# Reshaping a nanobody against a DUF3024 protein

A tryptophan on a beta strand is the landmark of this binding site, which spreads across neighbouring strands, loops and helices. The target is a DUF3024 domain-containing protein from Micromonosporaceae, and the binder is a nanobody.

Target sequence: MADTLHRTTRVRVFDRAGPGTPTQKRRTRRPALADERAPEALIHLREALAPRPDTQVMDWMEWPVLWLELLGPDDARSTTPGLLHCGWLRWGSDGDLELRNPTAIVQWLTRWAPAATAAIAE

Starting nanobody: QVQLQESGGGLVQPGGSLRLSCAASGSDFSKLHFGWYRQDPGKGRELVALIARDGNTAYAGSVKGRFTISRDNAKNTVYLEMSSLKPEDTAVYYCNAFRISLYIPRTDFWGQGTQVTVSS

Every structure and binding verdict here is computed, not measured. Numbering runs sequentially along each chain, without an antibody scheme. Each design is compared with the parent, the best design up to that point.

At the start, the nanobody's CDR2 loop lies against target Trp60, while CDR3 reaches toward the helices.

## Y103F+R106G

Problem: In CDR3, Tyr103 has no lasting contact, while Arg106 forms a salt bridge with target Glu98 and sits near target Arg52. Y103F+R106G: keep or toss, binding-wise?

Solution: Toss; predicted binding worsens sharply, and no reliable pose emerges. Losing the salt bridge may contribute, but the two replacements cannot be separated.

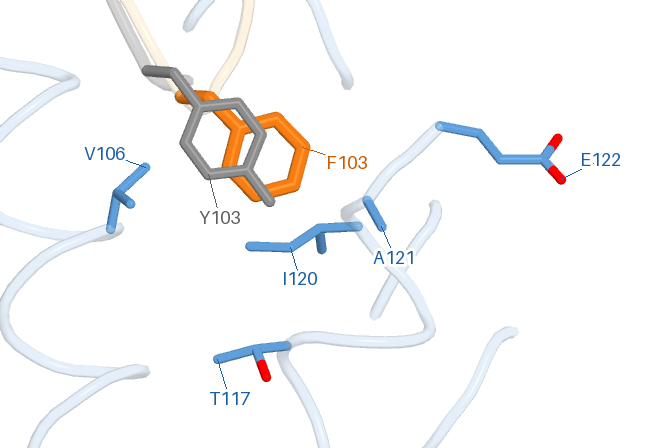
Y103F near target Val106 and Ile120, with the old side chain gray, the new one orange and target residues blue. The close-ups each come from a single predicted structure, whose polar contacts are dashed; the discussion ignores those that don't recur across predictions.

## L50A+Y59S

Problem: In CDR2, Leu50 rests against target Trp60 and Trp88, and Tyr59 pairs backbones with target Asp59. Could L50A+Y59S weaken the interaction?

Solution: Unlikely; it should stay similar, so the parent stands. Ala50 loses target Trp88 but keeps Trp60. Ser59 retains the backbone hydrogen bond, which presumably has no need of an aromatic ring.

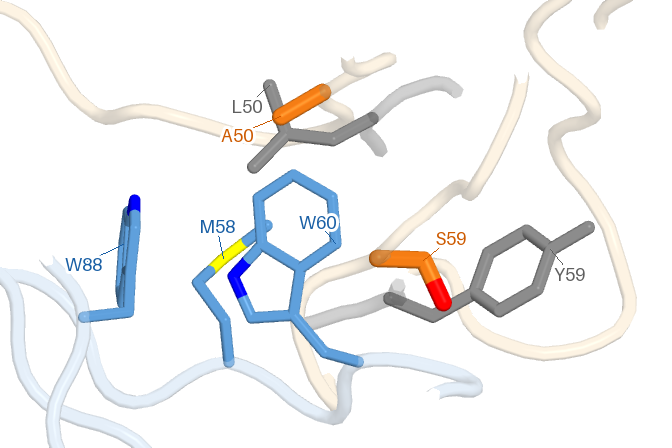
L50A+Y59S beside target Met58, Trp60 and Trp88.

## A52L

Problem: Ala52 in CDR2 touches target Trp60. Would ordering A52L give me a better binder?

Solution: No, a much worse one is predicted. No convincing complex forms, perhaps because a larger greasy side chain suits this spot near target Glu62 poorly.

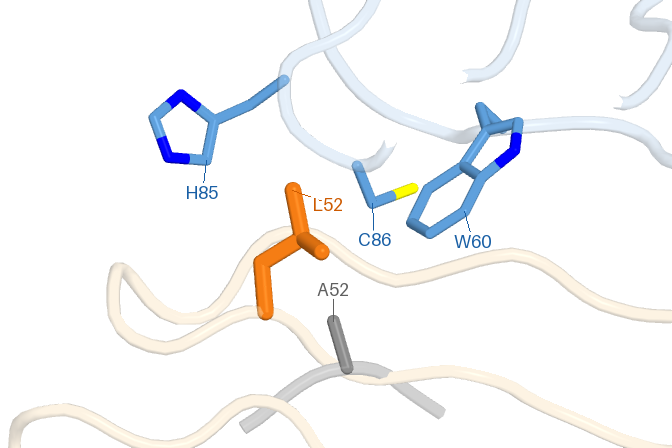
A52L beside target Trp60, His85 and Cys86.

## P105R

Problem: Pro105 in CDR3 only grazes target Thr103. Is P105R one to keep or toss?

Solution: Toss; modelled binding worsens, and the pose becomes uncertain. With so little contact to lose, proline may matter mainly for loop shape.

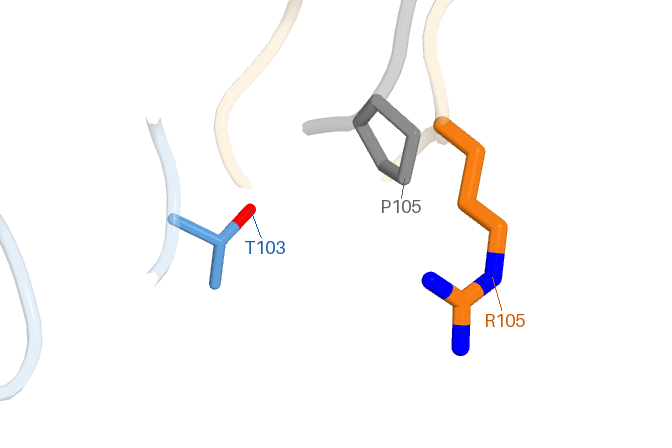
P105R near target Thr103, with the variant laid onto the parent's pose.

## A58V

Problem: Ala58 in CDR2 nestles against target Met58 and Trp60. Could A58V weaken the interaction?

Solution: Yes, it is predicted to weaken it greatly. The nanobody finds no dependable placement, suggesting there is little room for two extra methyl groups.

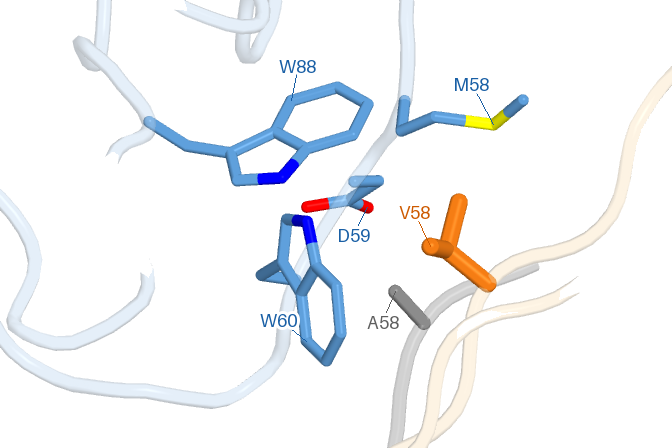
A58V among target Met58, Asp59, Trp60 and Trp88.

## A52R+I100F

Problem: The binder's Ala52 touches target Trp60, and Ile100 in CDR3 touches target Cys86. Would ordering A52R+I100F give me a better binder?

Solution: Yes, a far better one is predicted, and it becomes the parent. Arg52 lies against target Trp60, His85 and Cys86, forming a salt bridge with Glu62 and a hydrogen bond to the His85 backbone. Phe100 covers target Cys86 and Pro102. Both reach more surface, so either or both could explain the gain.

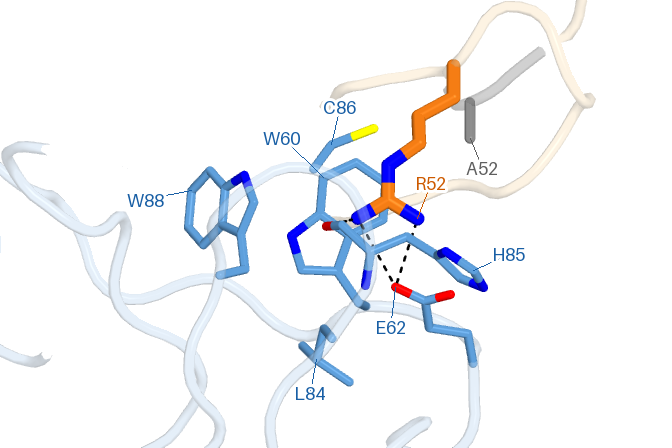
A52R with target Trp60, Glu62, His85 and Cys86.

## T57P

Problem: Thr57 in CDR2 shares a backbone hydrogen bond with target Met61. T57P: keep or toss?

Solution: Keep; predicted binding improves, and Pro57 joins the parent. The bond survives, since proline's carbonyl can still accept it, and the residue now also packs against target Met61. Its ring may help hold the backbone in a binding shape.

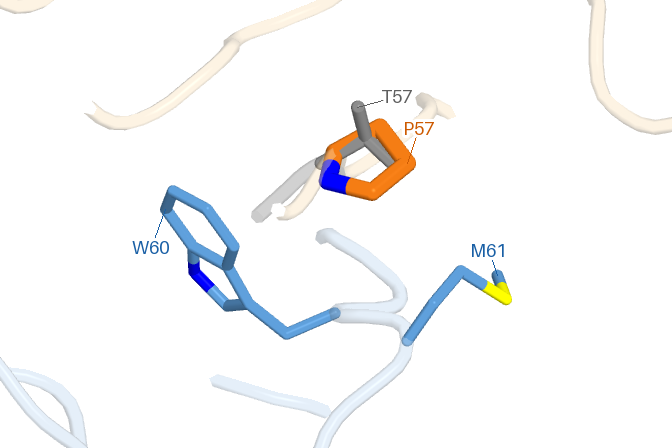
T57P beside target Trp60 and Met61.

## P57W

Problem: The binder's Pro57 both touches and hydrogen-bonds to target Met61. Could P57W weaken the interaction?

Solution: Yes, weaker binding is expected, so proline stays. Trp57 keeps both contacts, though binder Phe100 loses one with target Glu122. This hints that rigidity matters more here than size.

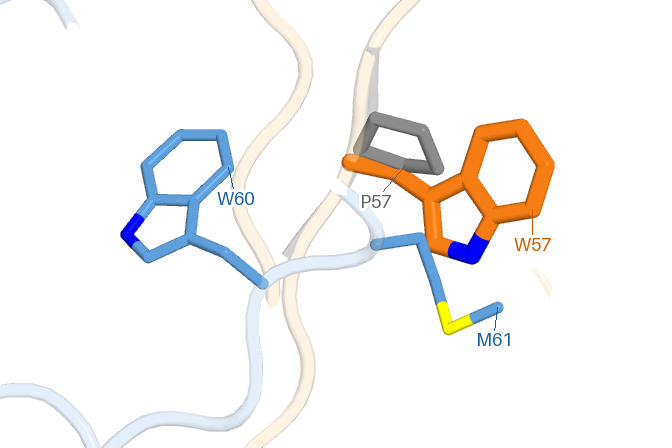
P57W beside target Trp60 and Met61.

## R52D

Problem: The binder's Arg52 contacts target Trp60, His85 and Cys86 and pairs with Glu62. Would ordering R52D give me a better binder?

Solution: No, an equivalent one is predicted, and arginine stays. Asp52 still touches target Trp60, but loses the other packing and puts a negative charge near Glu62. New contacts elsewhere, including binder Leu47 with target Trp88, may compensate. The salt bridge appears dispensable.

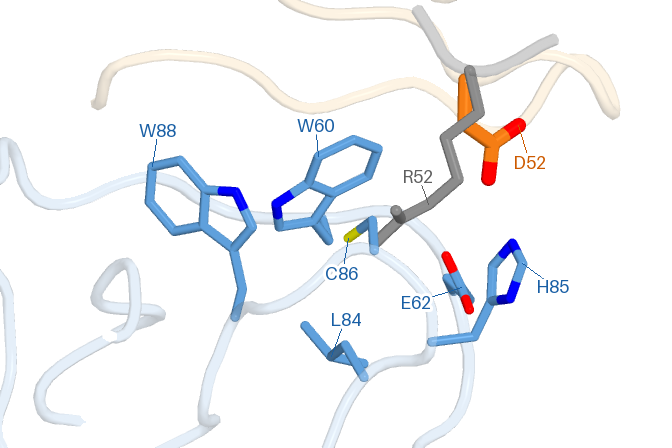
R52D with target Trp60, Glu62, His85 and Cys86.

## A58L

Problem: The binder's Ala58 still sits against target Met58 and Trp60. Keep or toss A58L?

Solution: Toss; computed binding falls steeply, with no trustworthy pose. As with valine, crowding is the likely cause.

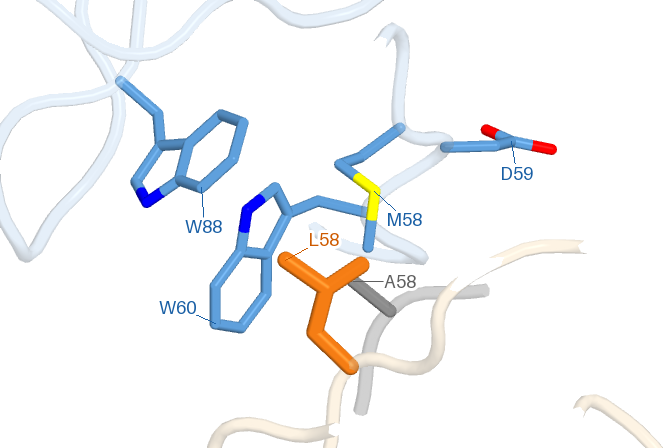
A58L among target Met58, Asp59, Trp60 and Trp88.

## L50H+R52Q

Problem: The binder's Leu50 touches target Trp60 and Trp88, while its Arg52 engages target Trp60, Glu62, His85 and Cys86. Could L50H+R52Q weaken the interaction?

Solution: Yes, a large loss is predicted, and the binding mode is unresolved. Since position 52 tolerates aspartate, a polar histidine against the tryptophans is the likelier culprit, though neither replacement is tested alone.

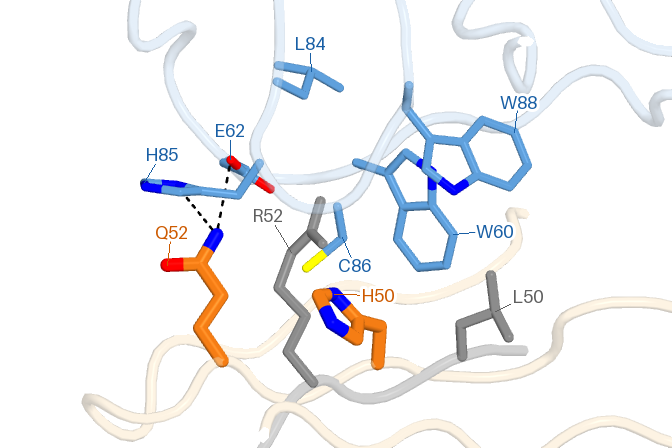
L50H+R52Q near target Trp60, Glu62, His85 and Trp88.

## L102F

Problem: Leu102 in CDR3 touches target Val106 and hydrogen-bonds through its backbone to target Thr103. Would ordering L102F give me a better binder?

Solution: Yes, a better one is expected, and it becomes the parent. Phe102 trades those contacts for target Leu83, Gly87, Pro102, Ile105 and Ile120. The ring probably fills this hydrophobic patch between strand and helices more fully.

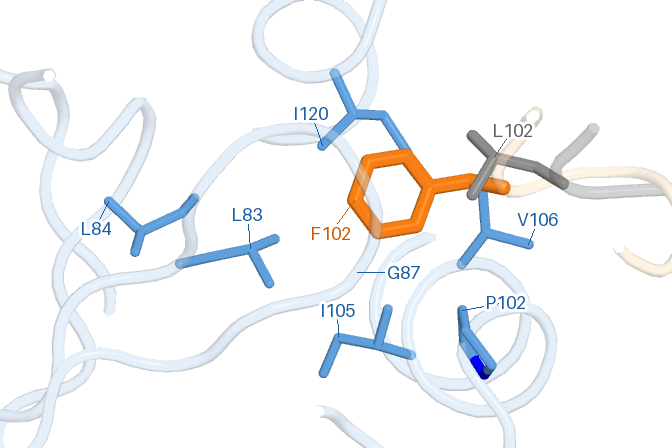
L102F among target Leu83, Gly87, Pro102, Ile105 and Ile120.

## F102Y

Problem: The binder's Phe102 occupies the patch around target Leu83, Ile105 and Ile120. F102Y: keep or toss?

Solution: Either; predicted binding is about the same, and phenylalanine stays. Tyr102 preserves the packing and adds hydrogen bonds to the backbone of target Leu84 and Gly87. These may only repay the cost of stripping water from its hydroxyl.

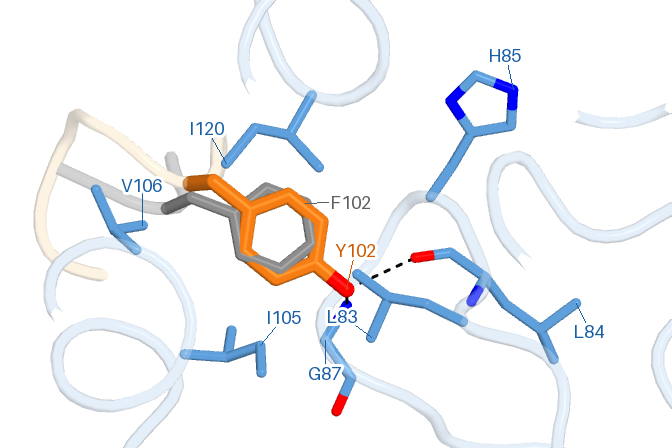
F102Y with target Leu83, Leu84, Gly87 and Ile120.

## Y103W

Problem: Tyr103 in CDR3 now leans on target Val106. Could Y103W weaken the interaction?

Solution: Unlikely; modelled binding stays similar, and the parent is unchanged. Trp103 touches the same valine, so the larger ring seems to add little.

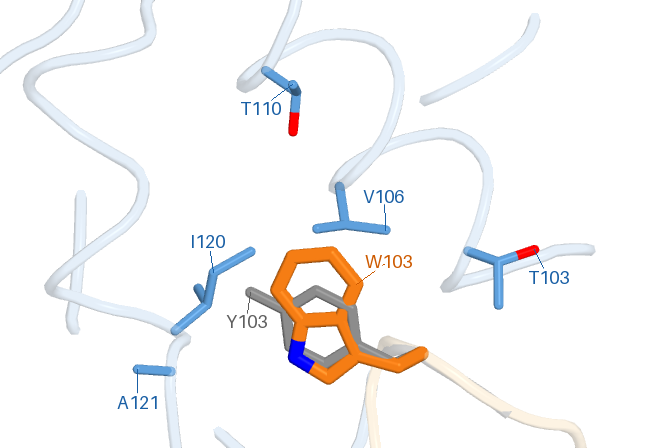
Y103W near target Thr103, Val106 and Ile120.

## R106E

Problem: The binder's Arg106 forms a salt bridge with target Glu98. Would ordering R106E give me a better binder?

Solution: No, a worse one is predicted. Glu106 places a negative charge beside target Glu98, probably turning attraction into repulsion.

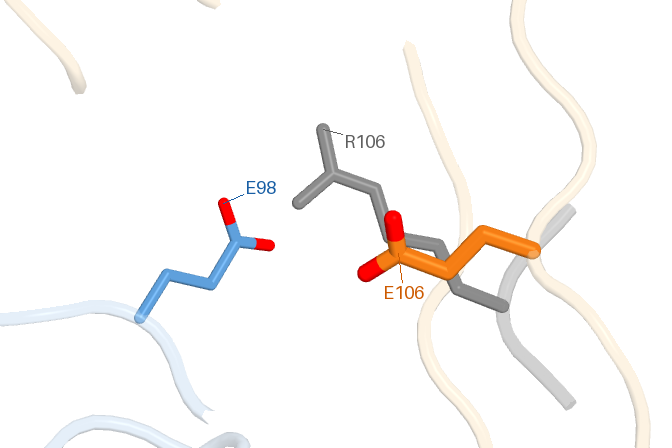
R106E beside target Glu98.

## F100E+F102V

Problem: The binder's Phe100 covers target Cys86, Gly87 and Pro102, and its Phe102 fills the adjoining hydrophobic patch. Keep or toss F100E+F102V?

Solution: Toss; predicted binding worsens. Glu100 loses the packing and sits near the like-charged target Glu98, while Val102 contacts only target Thr103 and Val106. Repulsion and reduced burial could both contribute.

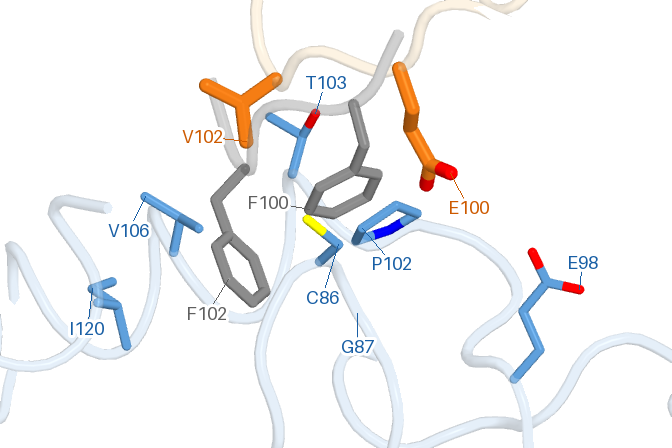
F100E+F102V near target Cys86, Glu98, Pro102 and Val106.

## F102G+I104W

Problem: In CDR3, Phe102 contacts the patch around target Leu83 and Ile120, while Ile104 just brushes target Thr103. Could F102G+I104W weaken the interaction?

Solution: Yes, it is expected to weaken it severely, so the parent stands. Neither new residue holds a contact. Glycine probably leaves the patch empty and loosens the loop, though tryptophan's share of the loss is unknown.

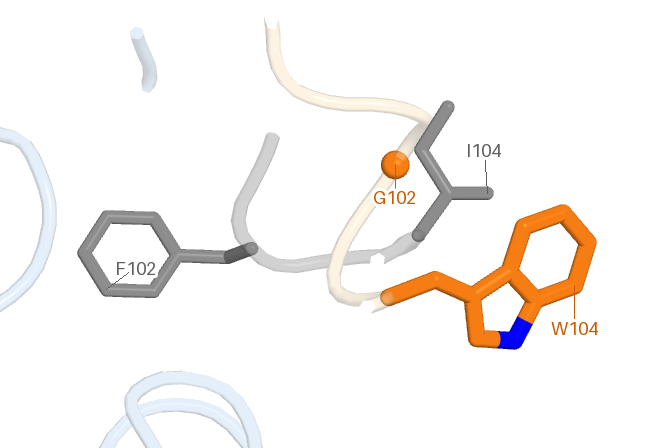
F102G+I104W, with the parent laid onto the new pose and no target residue close enough to draw.

## What this target wants

The best design is A52R+T57P+I100F+L102F. It has a confidently modelled interface and is predicted to bind far better than the starting nanobody.

Final sequence: QVQLQESGGGLVQPGGSLRLSCAASGSDFSKLHFGWYRQDPGKGRELVALIRRDGNPAYAGSVKGRFTISRDNAKNTVYLEMSSLKPEDTAVYYCNAFRFSFYIPRTDFWGQGTQVTVSS

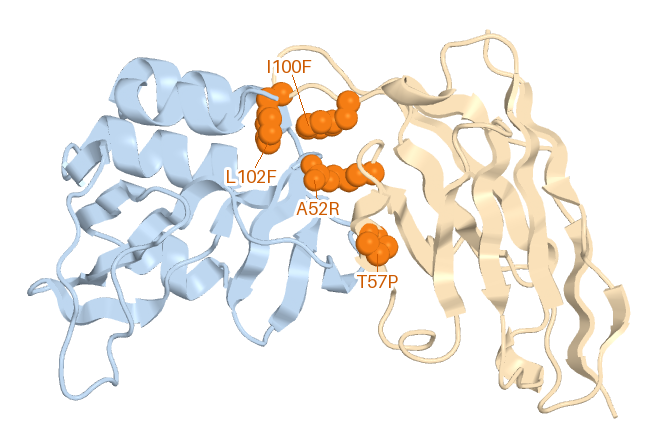
The final complex, with the target pale blue, the binder pale orange and the replaced side chains as orange spheres.

Around target Trp60, the predictions favor a close-fitting CDR2: a nonpolar residue at binder position 50, proline at 57 and tiny alanine at 58. Positions 57 and 59 supply backbone hydrogen bonds, supported by contacts from framework Leu47 and Lys64. Position 52 accepts either arginine or aspartate.

In CDR3, they favor phenylalanine or tyrosine at 102 for the hydrophobic patch, and arginine at 106 opposite target Glu98. Phenylalanine at 100 fits well, although its contribution is never isolated, and position 103 takes tyrosine or tryptophan.

They argue against enlarging binder Ala58, placing leucine at 52 or tryptophan at 57, swapping Pro105 for arginine, stripping the CDR3 phenylalanines, and bringing negative charge close to target Glu98.